The antibody covers a largely helical surface of the bacterial ribonuclease VapC, where nonpolar side chains lie among arginines and glutamates, beside a strand and its neighboring loops. Every structure and outcome here is a prediction, with no measured affinity behind it.

Target sequence: MNGKCLLDTNIVIGLFAAEPAVMQGLREAEQVFIPSIVIGELYYGALHSTRAEENVVRIEQLVASSAILNCDVVTARHYGGIKNELRREGRPVPENDLWIAALALQYQLTLITRDKHFAEIPDLQ

Starting antibody Fv: VH: QVQLVESGGGVVRPGRSLRLSCAASGFTFSFYAMNWVRQAPGKGLEWVAYINPDGSTKYYRDSVKGRFTISRDDSKNTLYLQMNSLRTEDTAVYYCARNYIGLMNEGSRVDTMDVWGLGTTVTVSS VL: DIVMTQSPLSLSVTPGEPASISCRSSQSVQRSNGNSFLDWYLQKPGHSPQLLIYLASNRFSGVPDRFSGSGSGTEYTLKISRVEAEDVGVYYCMQNFDYPRTFGQGTKLEIK

In silico complex, binder last:
Amino acid sequence: MNGKCLLDTNIVIGLFAAEPAVMQGLREAEQVFIPSIVIGELYYGALHSTRAEENVVRIEQLVASSAILNCDVVTARHYGGIKNELRREGRPVPENDLWIAALALQYQLTLITRDKHFAEIPDLQ
Amino acid sequence: QVQLVESGGGVVRPGRSLRLSCAASGFTFSFYAMNWVRQAPGKGLEWVAYINPDGSTKYYRDSVKGRFTISRDDSKNTLYLQMNSLRTEDTAVYYCARNYIGLMNEGSRVDTMDVWGLGTTVTVSS
Amino acid sequence: DIVMTQSPLSLSVTPGEPASISCRSSQSVQRSNGNSFLDWYLQKPGHSPQLLIYLASNRFSGVPDRFSGSGSGTEYTLKISRVEAEDVGVYYCMQNFDYPRTFGQGTKLEIK
């Protein structure tokens, strides 16, 4: 995938598993960003796992080597717009997915995901 | 300490089978992809096979495809190479190697063999 | 398969002098984002290989700064600024751009 990319949680998990499609897609990316919300989801999964300490170390290594994007007021504006549009169309999307999509819109990033929920969001690449 | 130790090498006749093992310690084995690399006597390094962390993806060099099977048992922290229909050209020292995978800030994956085992010798001769 | 060709295949160096090893690939191992999927390994006599350089120019942890890697496209170079006795062994480049992963033939470094 060319260009500037934003990863969702499932793609980061695919990277950890060295999944061929994920590995291939990341070879071509110009720049890769990870939402702090995705890091939060990874921590939740790690602390819920039987190997919590090992998984936390893995996440911290990823954070140290990656560009992380935080939500701000501009993100919140995009979030509000997306949420109202989807409500009007009767197409709800999980809250964290809305915030991830808002970041992608704010920074004009291509969202890399397998989650069909994101296909419901207008103007998202 | 991070360590990989191979075993299972030996002397066998052509057409026979061997199973190599690689015992991992000092790191979380299930987080890493793994490789087998071999080195014929007096020759250079030759990559043989790869397995990703969950075992769902495997790659082989053409000359071993269909004869060798890479596998892993994460409960035993052990990598395996089942070698069937052995040929004299399979004679080599076999190394297992841990594959580090990560990201750099510019979005490039890091994908490299950062830890190598001690090697086990396989000799195929009549 | 991507063929990796090293030169020279053998090198004798006086201690304290620089050394340079070339690696050429049969096709580019550089992606459009500028990253080159080219590693360097050292195999000291009687030992297993060890990683020196990854992504063409990044020193692996614990590798002395007298080792440096450079290059782009199809041509890559490993340099040792001041060769020491512990540097003897066989140096291999390897591409991990595509499968199968392939190594160069090796360059044997000896001390004069």

Binder residues carry H: for the heavy chain or L: for the light chain, and target residues have no prefix. Numbering is sequential along each chain.

## Round 1: CDR-H2 and CDR-H3

H:Tyr59Asn, H:Ile101Arg and H:Asn105His together score far below the starting design, which remains the parent, the best design so far. In the parent, H:Tyr59 grazes Pro20, H:Ile101 rests against Ala18 and Met23, and H:Asn105 forms a backbone-to-backbone hydrogen bond with Ser65. The variant cannot be placed reliably. Arginine may suit the nonpolar site of H:Ile101 poorly, but its effect is not isolated.

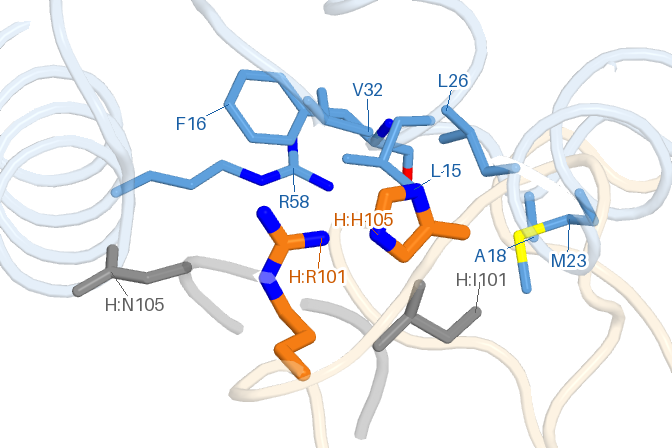
H:Ile101Arg and H:Asn105His laid onto the parent's pose near Ala18 and Met23, with old side chains gray, new ones orange and target residues blue. Only one of the repeated predictions is pictured each time, with dashes for its possible hydrogen bonds; the text goes by what most predictions agree on, which may be fewer bonds.

## Round 2: Across the heavy-chain loops

The combination of H:Phe31Val, H:Asn52Ser and H:Gly107Pro is predicted to strengthen binding and becomes the parent. Where H:Phe31 lies against Glu54, Asn55 and Arg58, valine keeps only Arg58. The other replaced positions touch the target lightly before and after.

Nearby, H:Ser30 trades its hydrogen bond to Arg51 for bonds to Glu54 and Arg58, and H:Tyr32 bonds to Gln61. H:Thr28 loses its bond to Glu54, and H:Ile101 leaves Ala18. The smaller valine may let CDR-H1 settle differently, although the gain belongs to the whole set.

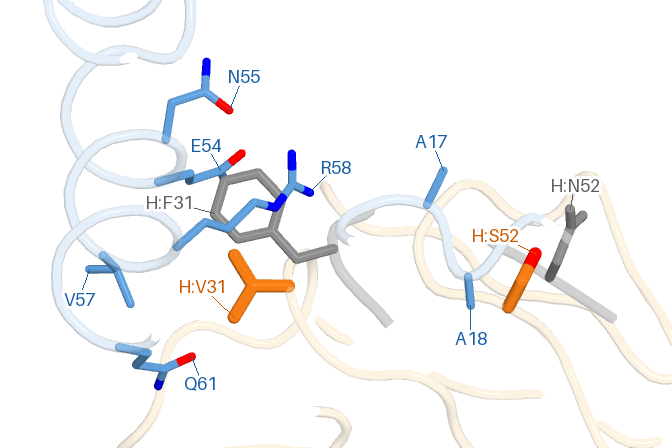
H:Phe31Val and H:Asn52Ser with Ala17, Ala18, Glu54, Arg58 and Gln61.

## Round 3: CDR-H1 and CDR-L1

Pairing H:Thr28Val with L:Phe37Arg is computed to be strongly unfavorable, so the parent stays. H:Thr28 originally sits against Glu54 and L:Phe37 against Arg27. No dependable pose emerges for the variant, but repulsion between the new arginine and Arg27 is a plausible cost.

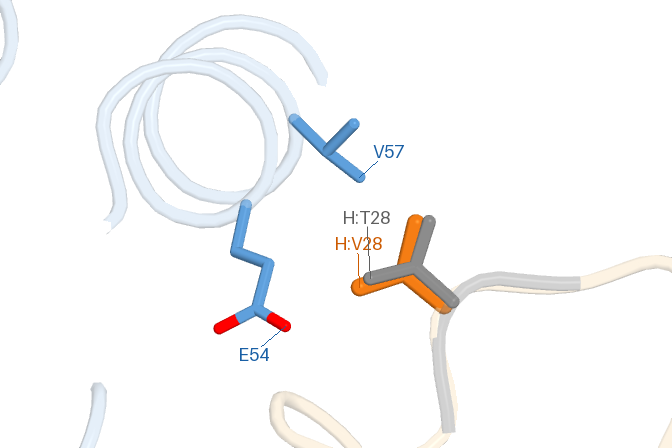
H:Thr28Val laid onto the parent's pose beside Glu54 and Val57.

## Round 4: CDR-H1 and CDR-H3

With H:Val31Phe, H:Asn105Leu and H:Pro107Gly, the design scores far below the parent and is set aside. The parent's H:Val31 meets Arg58, while H:Asn105 and H:Pro107 only brush the target. Restoring phenylalanine might undo the CDR-H1 arrangement of round 2, but the variant's placement is too uncertain for contacts to explain the drop.

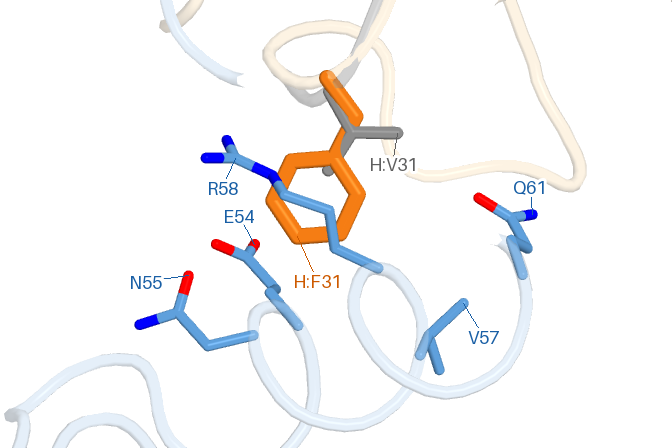
H:Val31Phe with Glu54, Asn55, Val57, Arg58 and Gln61.

## Round 5: Positions H:107 and H:109

H:Pro107Gly and H:Arg109Leu are predicted to strengthen binding greatly, and both are carried forward. H:Arg109 presses against Arg27, bringing like charges together. Leucine removes that opposition and lies across Met23, Leu26 and Arg27, a patch with ample nonpolar surface.

At H:107, proline skims Ala29 and Glu30, whereas glycine, which is flexible and has the amide hydrogen that proline lacks, bonds backbone to backbone with Val32. Elsewhere, H:Val31 gains Val57 and H:Asp111 gains Met23, while H:Leu103 leaves Leu62. Both replacements may contribute.

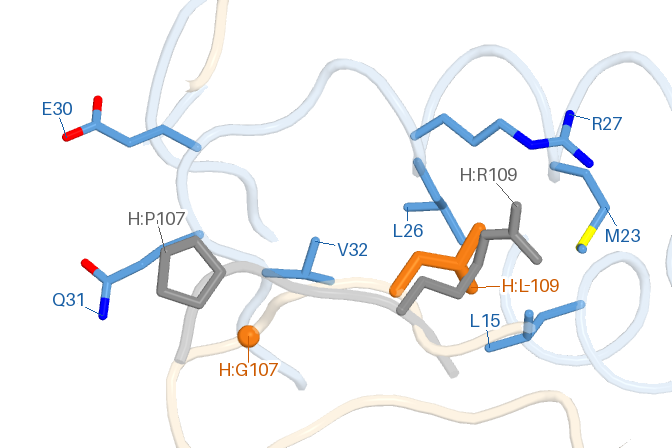
H:Arg109Leu and H:Pro107Gly with Met23, Leu26, Arg27 and Val32.

## Round 6: Positions H:104 and L:37

The variant carrying H:Met104Phe and L:Phe37Leu scores below the parent and is not kept. H:Phe104 rests on Ser65, which methionine only grazes, and L:Leu37 retains the contact with Arg27. However, L:Arg101 now lies near Arg27. That repulsion, or the loss of an aromatic face beside the target's cation, may outweigh the added packing.

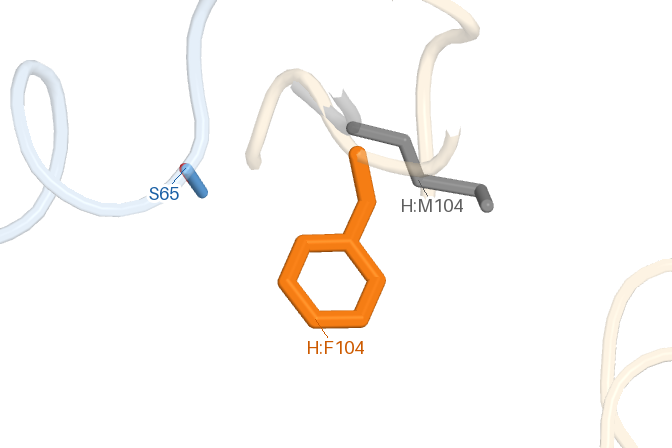
H:Met104Phe beside Ser65.

## Round 7: Within CDR-L1

L:Ser32Arg and L:Phe37Glu leave predicted binding about unchanged, and the parent stands. Serine's hydrogen bond to Glu28 gives way to one from the arginine backbone, and L:Glu37 scarcely reaches Arg27, on which phenylalanine rests. The new charges look complementary to the target, yet neither forms a salt bridge, which may be why nothing is gained.

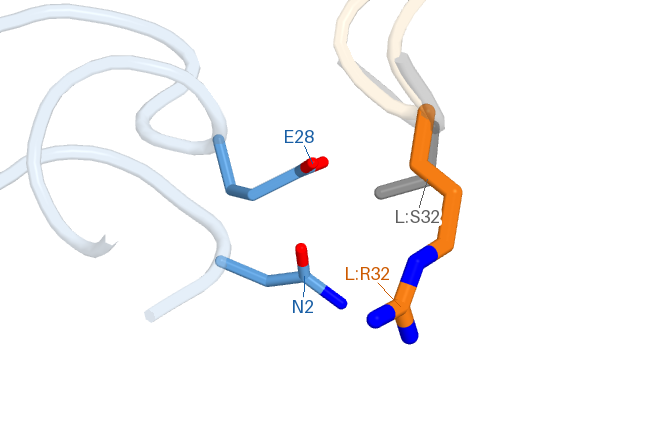
L:Ser32Arg with Asn2 and Glu28.

## Round 8: Charges on both chains

Together, H:Asp54Lys, H:Asn105Asp and L:Arg31Tyr score about level with the parent, which is retained. H:54 stays peripheral, and H:105 keeps its backbone bond to Ser65. Tyrosine at L:31 gives up a salt bridge to Glu28 but removes a like charge near Arg27, still lies against both, and bonds to Gln24.

Elsewhere, light-chain backbone bonds to Arg27 appear, while heavy-chain packing on Ala17 and Val57 is lost. The gains and losses seem to cancel.

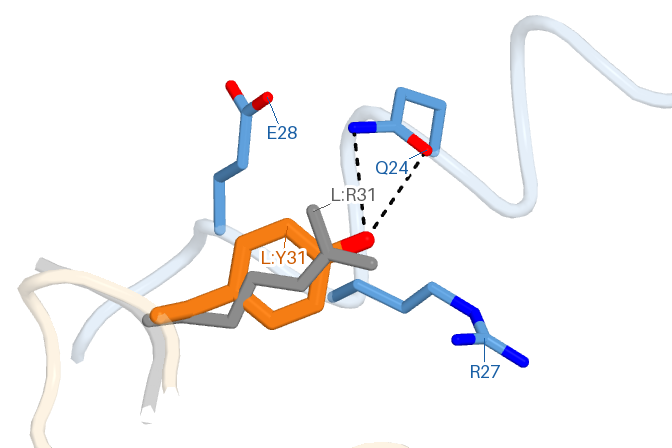
L:Arg31Tyr with Gln24, Arg27 and Glu28.

## Round 9: Acidic side chains

Introducing H:Thr28Glu and L:Asn33Asp is predicted to weaken binding sharply, and neither is kept. H:Glu28 still contacts Glu54, but now sets one negative charge beside another. L:Asn33 hydrogen-bonds to the backbone of Arg27, Glu28 and Ala29, whereas aspartate holds no stable contact. A carboxylate cannot donate hydrogen bonds as an amide does, so both replacements are plausible liabilities.

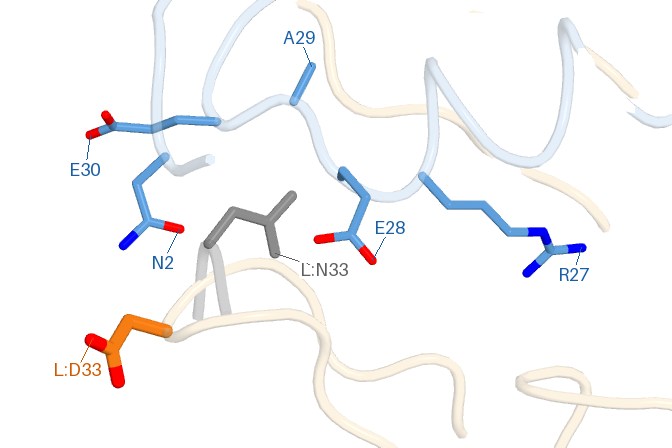
L:Asn33Asp with Arg27, Glu28, Ala29 and Glu30.

## Round 10: Positions H:53, H:107 and H:111

The set H:Pro53Thr, H:Gly107Leu and H:Asp111Gly is computed to be highly unfavorable, leaving the parent in place. There, H:Pro53 sits on Ala17, H:Gly107 pairs with the Val32 backbone, and H:Asp111 touches Met23 and forms a salt bridge with Arg27. Crowding by leucine and removal of that bridge are possible causes, though the variant yields no trustworthy pose.

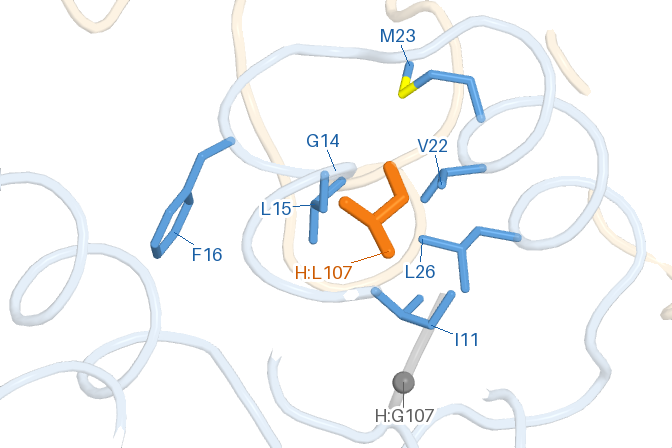
H:Gly107Leu laid onto the parent's pose, with Leu15, Phe16, Met23 and Leu26.

## Round 11: Along CDR-H3

H:Leu103Thr, H:Glu106Ile and H:Asp111Tyr score far below the parent and are dropped. H:Leu103 nestles among Leu15, Val32 and Ile34; the shorter, polar threonine loses this packing, although it bonds to Ser65 and Ser66. H:Ile106 loses the backbone bond that glutamate makes to Gln31. H:Tyr111 keeps Met23 but cannot form the Arg27 salt bridge. New hydrogen bonds, including one from H:Ser108 to Glu30, apparently fail to repay these losses.

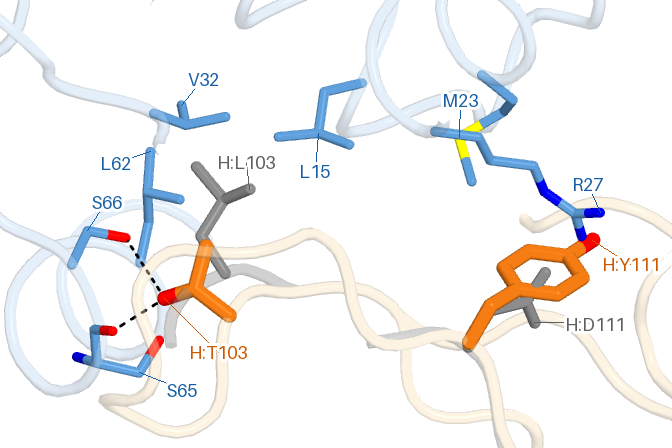
H:Leu103Thr and H:Asp111Tyr with Leu15, Met23, Arg27, Val32 and Ser65.

## Round 12: Positions H:104 and L:31

The pair H:Met104Ser and L:Arg31Trp is computed to be roughly neutral, so the parent continues. Serine, like methionine, only skims Ser65 and Ser66. Tryptophan spreads over Gln24, Arg27 and Glu28, shedding both arginine's salt bridge and its nearby repulsion. L:Ser32 loses its bond to Glu28, while the L:Asn96 and L:Phe97 backbones bond to Arg27. As in round 8, an aromatic ring at L:31 appears to be an even trade.

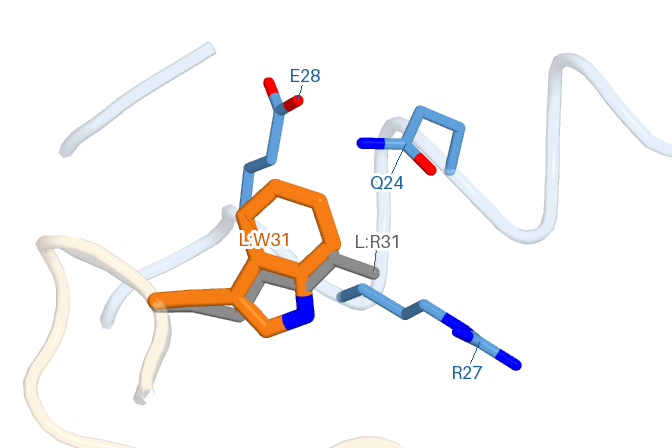
L:Arg31Trp with Gln24, Arg27 and Glu28.

## Round 13: Neighbors in CDR-H3

H:Met104Asn with H:Asn105Leu scores above the parent and takes its place. H:104 remains marginal. H:Leu105 preserves the backbone bond to Ser65 and adds packing against Ser65 and Ser66, a likely but unisolated source of the gain. This comes despite lost contacts between H:Val31 and Val57, H:Asp111 and Met23, and L:Ser32 and Glu28. The same leucine appears in round 4, suggesting that the drop there depends on its sequence context.

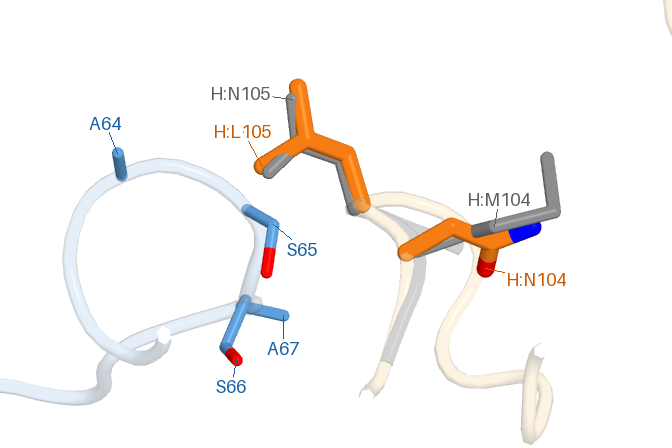
H:Asn105Leu and H:Met104Asn with Ala64, Ser65, Ser66 and Ala67.

## Round 14: Positions H:53 and H:104

H:Pro53Leu and H:Asn104Gln are predicted to weaken binding greatly, and the parent holds. Proline rests on Ala17 and Ala18, whereas leucine reaches Phe16 and Arg58 and makes a backbone bond to the latter. H:104 still hardly touches the target. CDR-H1 gains packing on Val57, but the hydrogen bonds from H:Ser30 to Glu54 and H:Tyr32 to Gln61 disappear. Exchanging a compact, rigid ring for a longer side chain may disturb the adjacent loop.

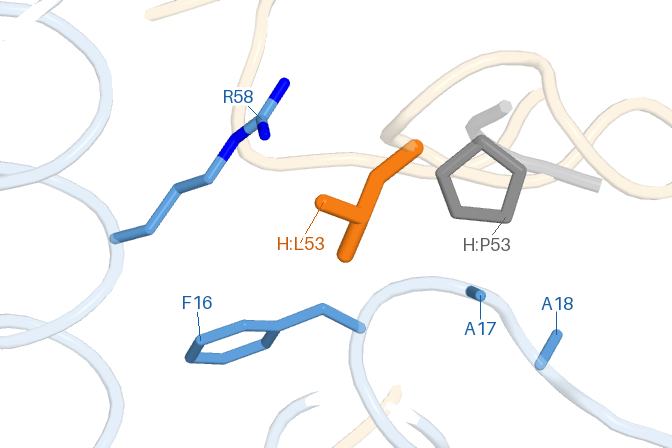
H:Pro53Leu with Phe16, Ala17, Ala18 and Arg58.

## What the surface asks of a binder

The best design is that of round 13, which scores far above the start and has a confidently predicted interface. It carries H:Phe31Val, H:Asn52Ser, H:Met104Asn, H:Asn105Leu and H:Arg109Leu.

Final sequence: VH: QVQLVESGGGVVRPGRSLRLSCAASGFTFSVYAMNWVRQAPGKGLEWVAYISPDGSTKYYRDSVKGRFTISRDDSKNTLYLQMNSLRTEDTAVYYCARNYIGLNLEGSLVDTMDVWGLGTTVTVSS VL: DIVMTQSPLSLSVTPGEPASISCRSSQSVQRSNGNSFLDWYLQKPGHSPQLLIYLASNRFSGVPDRFSGSGSGTEYTLKISRVEAEDVGVYYCMQNFDYPRTFGQGTKLEIK

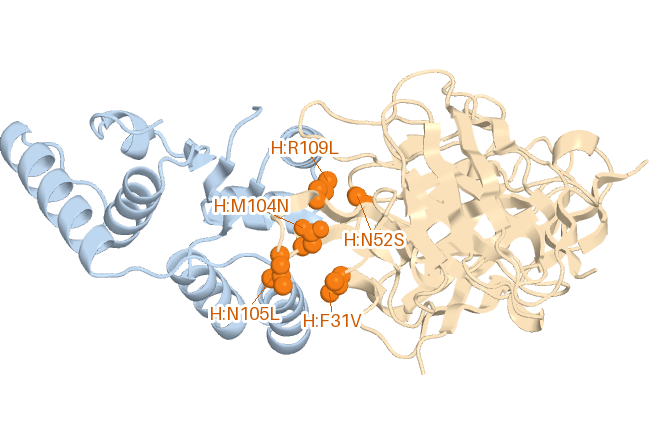
The whole final complex, with the target pale blue, the binder pale orange and side chains that differ from the start as orange spheres.

Because the replacements come in groups, preferences at single positions are inferences. The predictions favor a CDR-H3 that combines nonpolar packing with backbone pairing. Leucine suits H:103 against Leu15, Val32 and Ile34, H:109 against Met23, Leu26 and Arg27, and H:105 along Ser65 and Ser66. Glycine at H:107 pairs with Val32, and aspartate at H:111 answers the charge of Arg27.

Around this core, they favor compact H:Val31 and H:Pro53, hydrogen-bonding H:Ser30 and H:Tyr32, and an amide at L:33. Phenylalanine serves at L:37, although a variant with glutamate scores about level. L:31 accepts arginine or an aromatic ring, and H:104 tolerates small polar residues. The predictions disfavor added positive charge beside Arg27, acidic groups facing Glu54 or the backbone around Glu28, and new contacts bought at the expense of the nonpolar core or the CDR-H1 hydrogen bonds.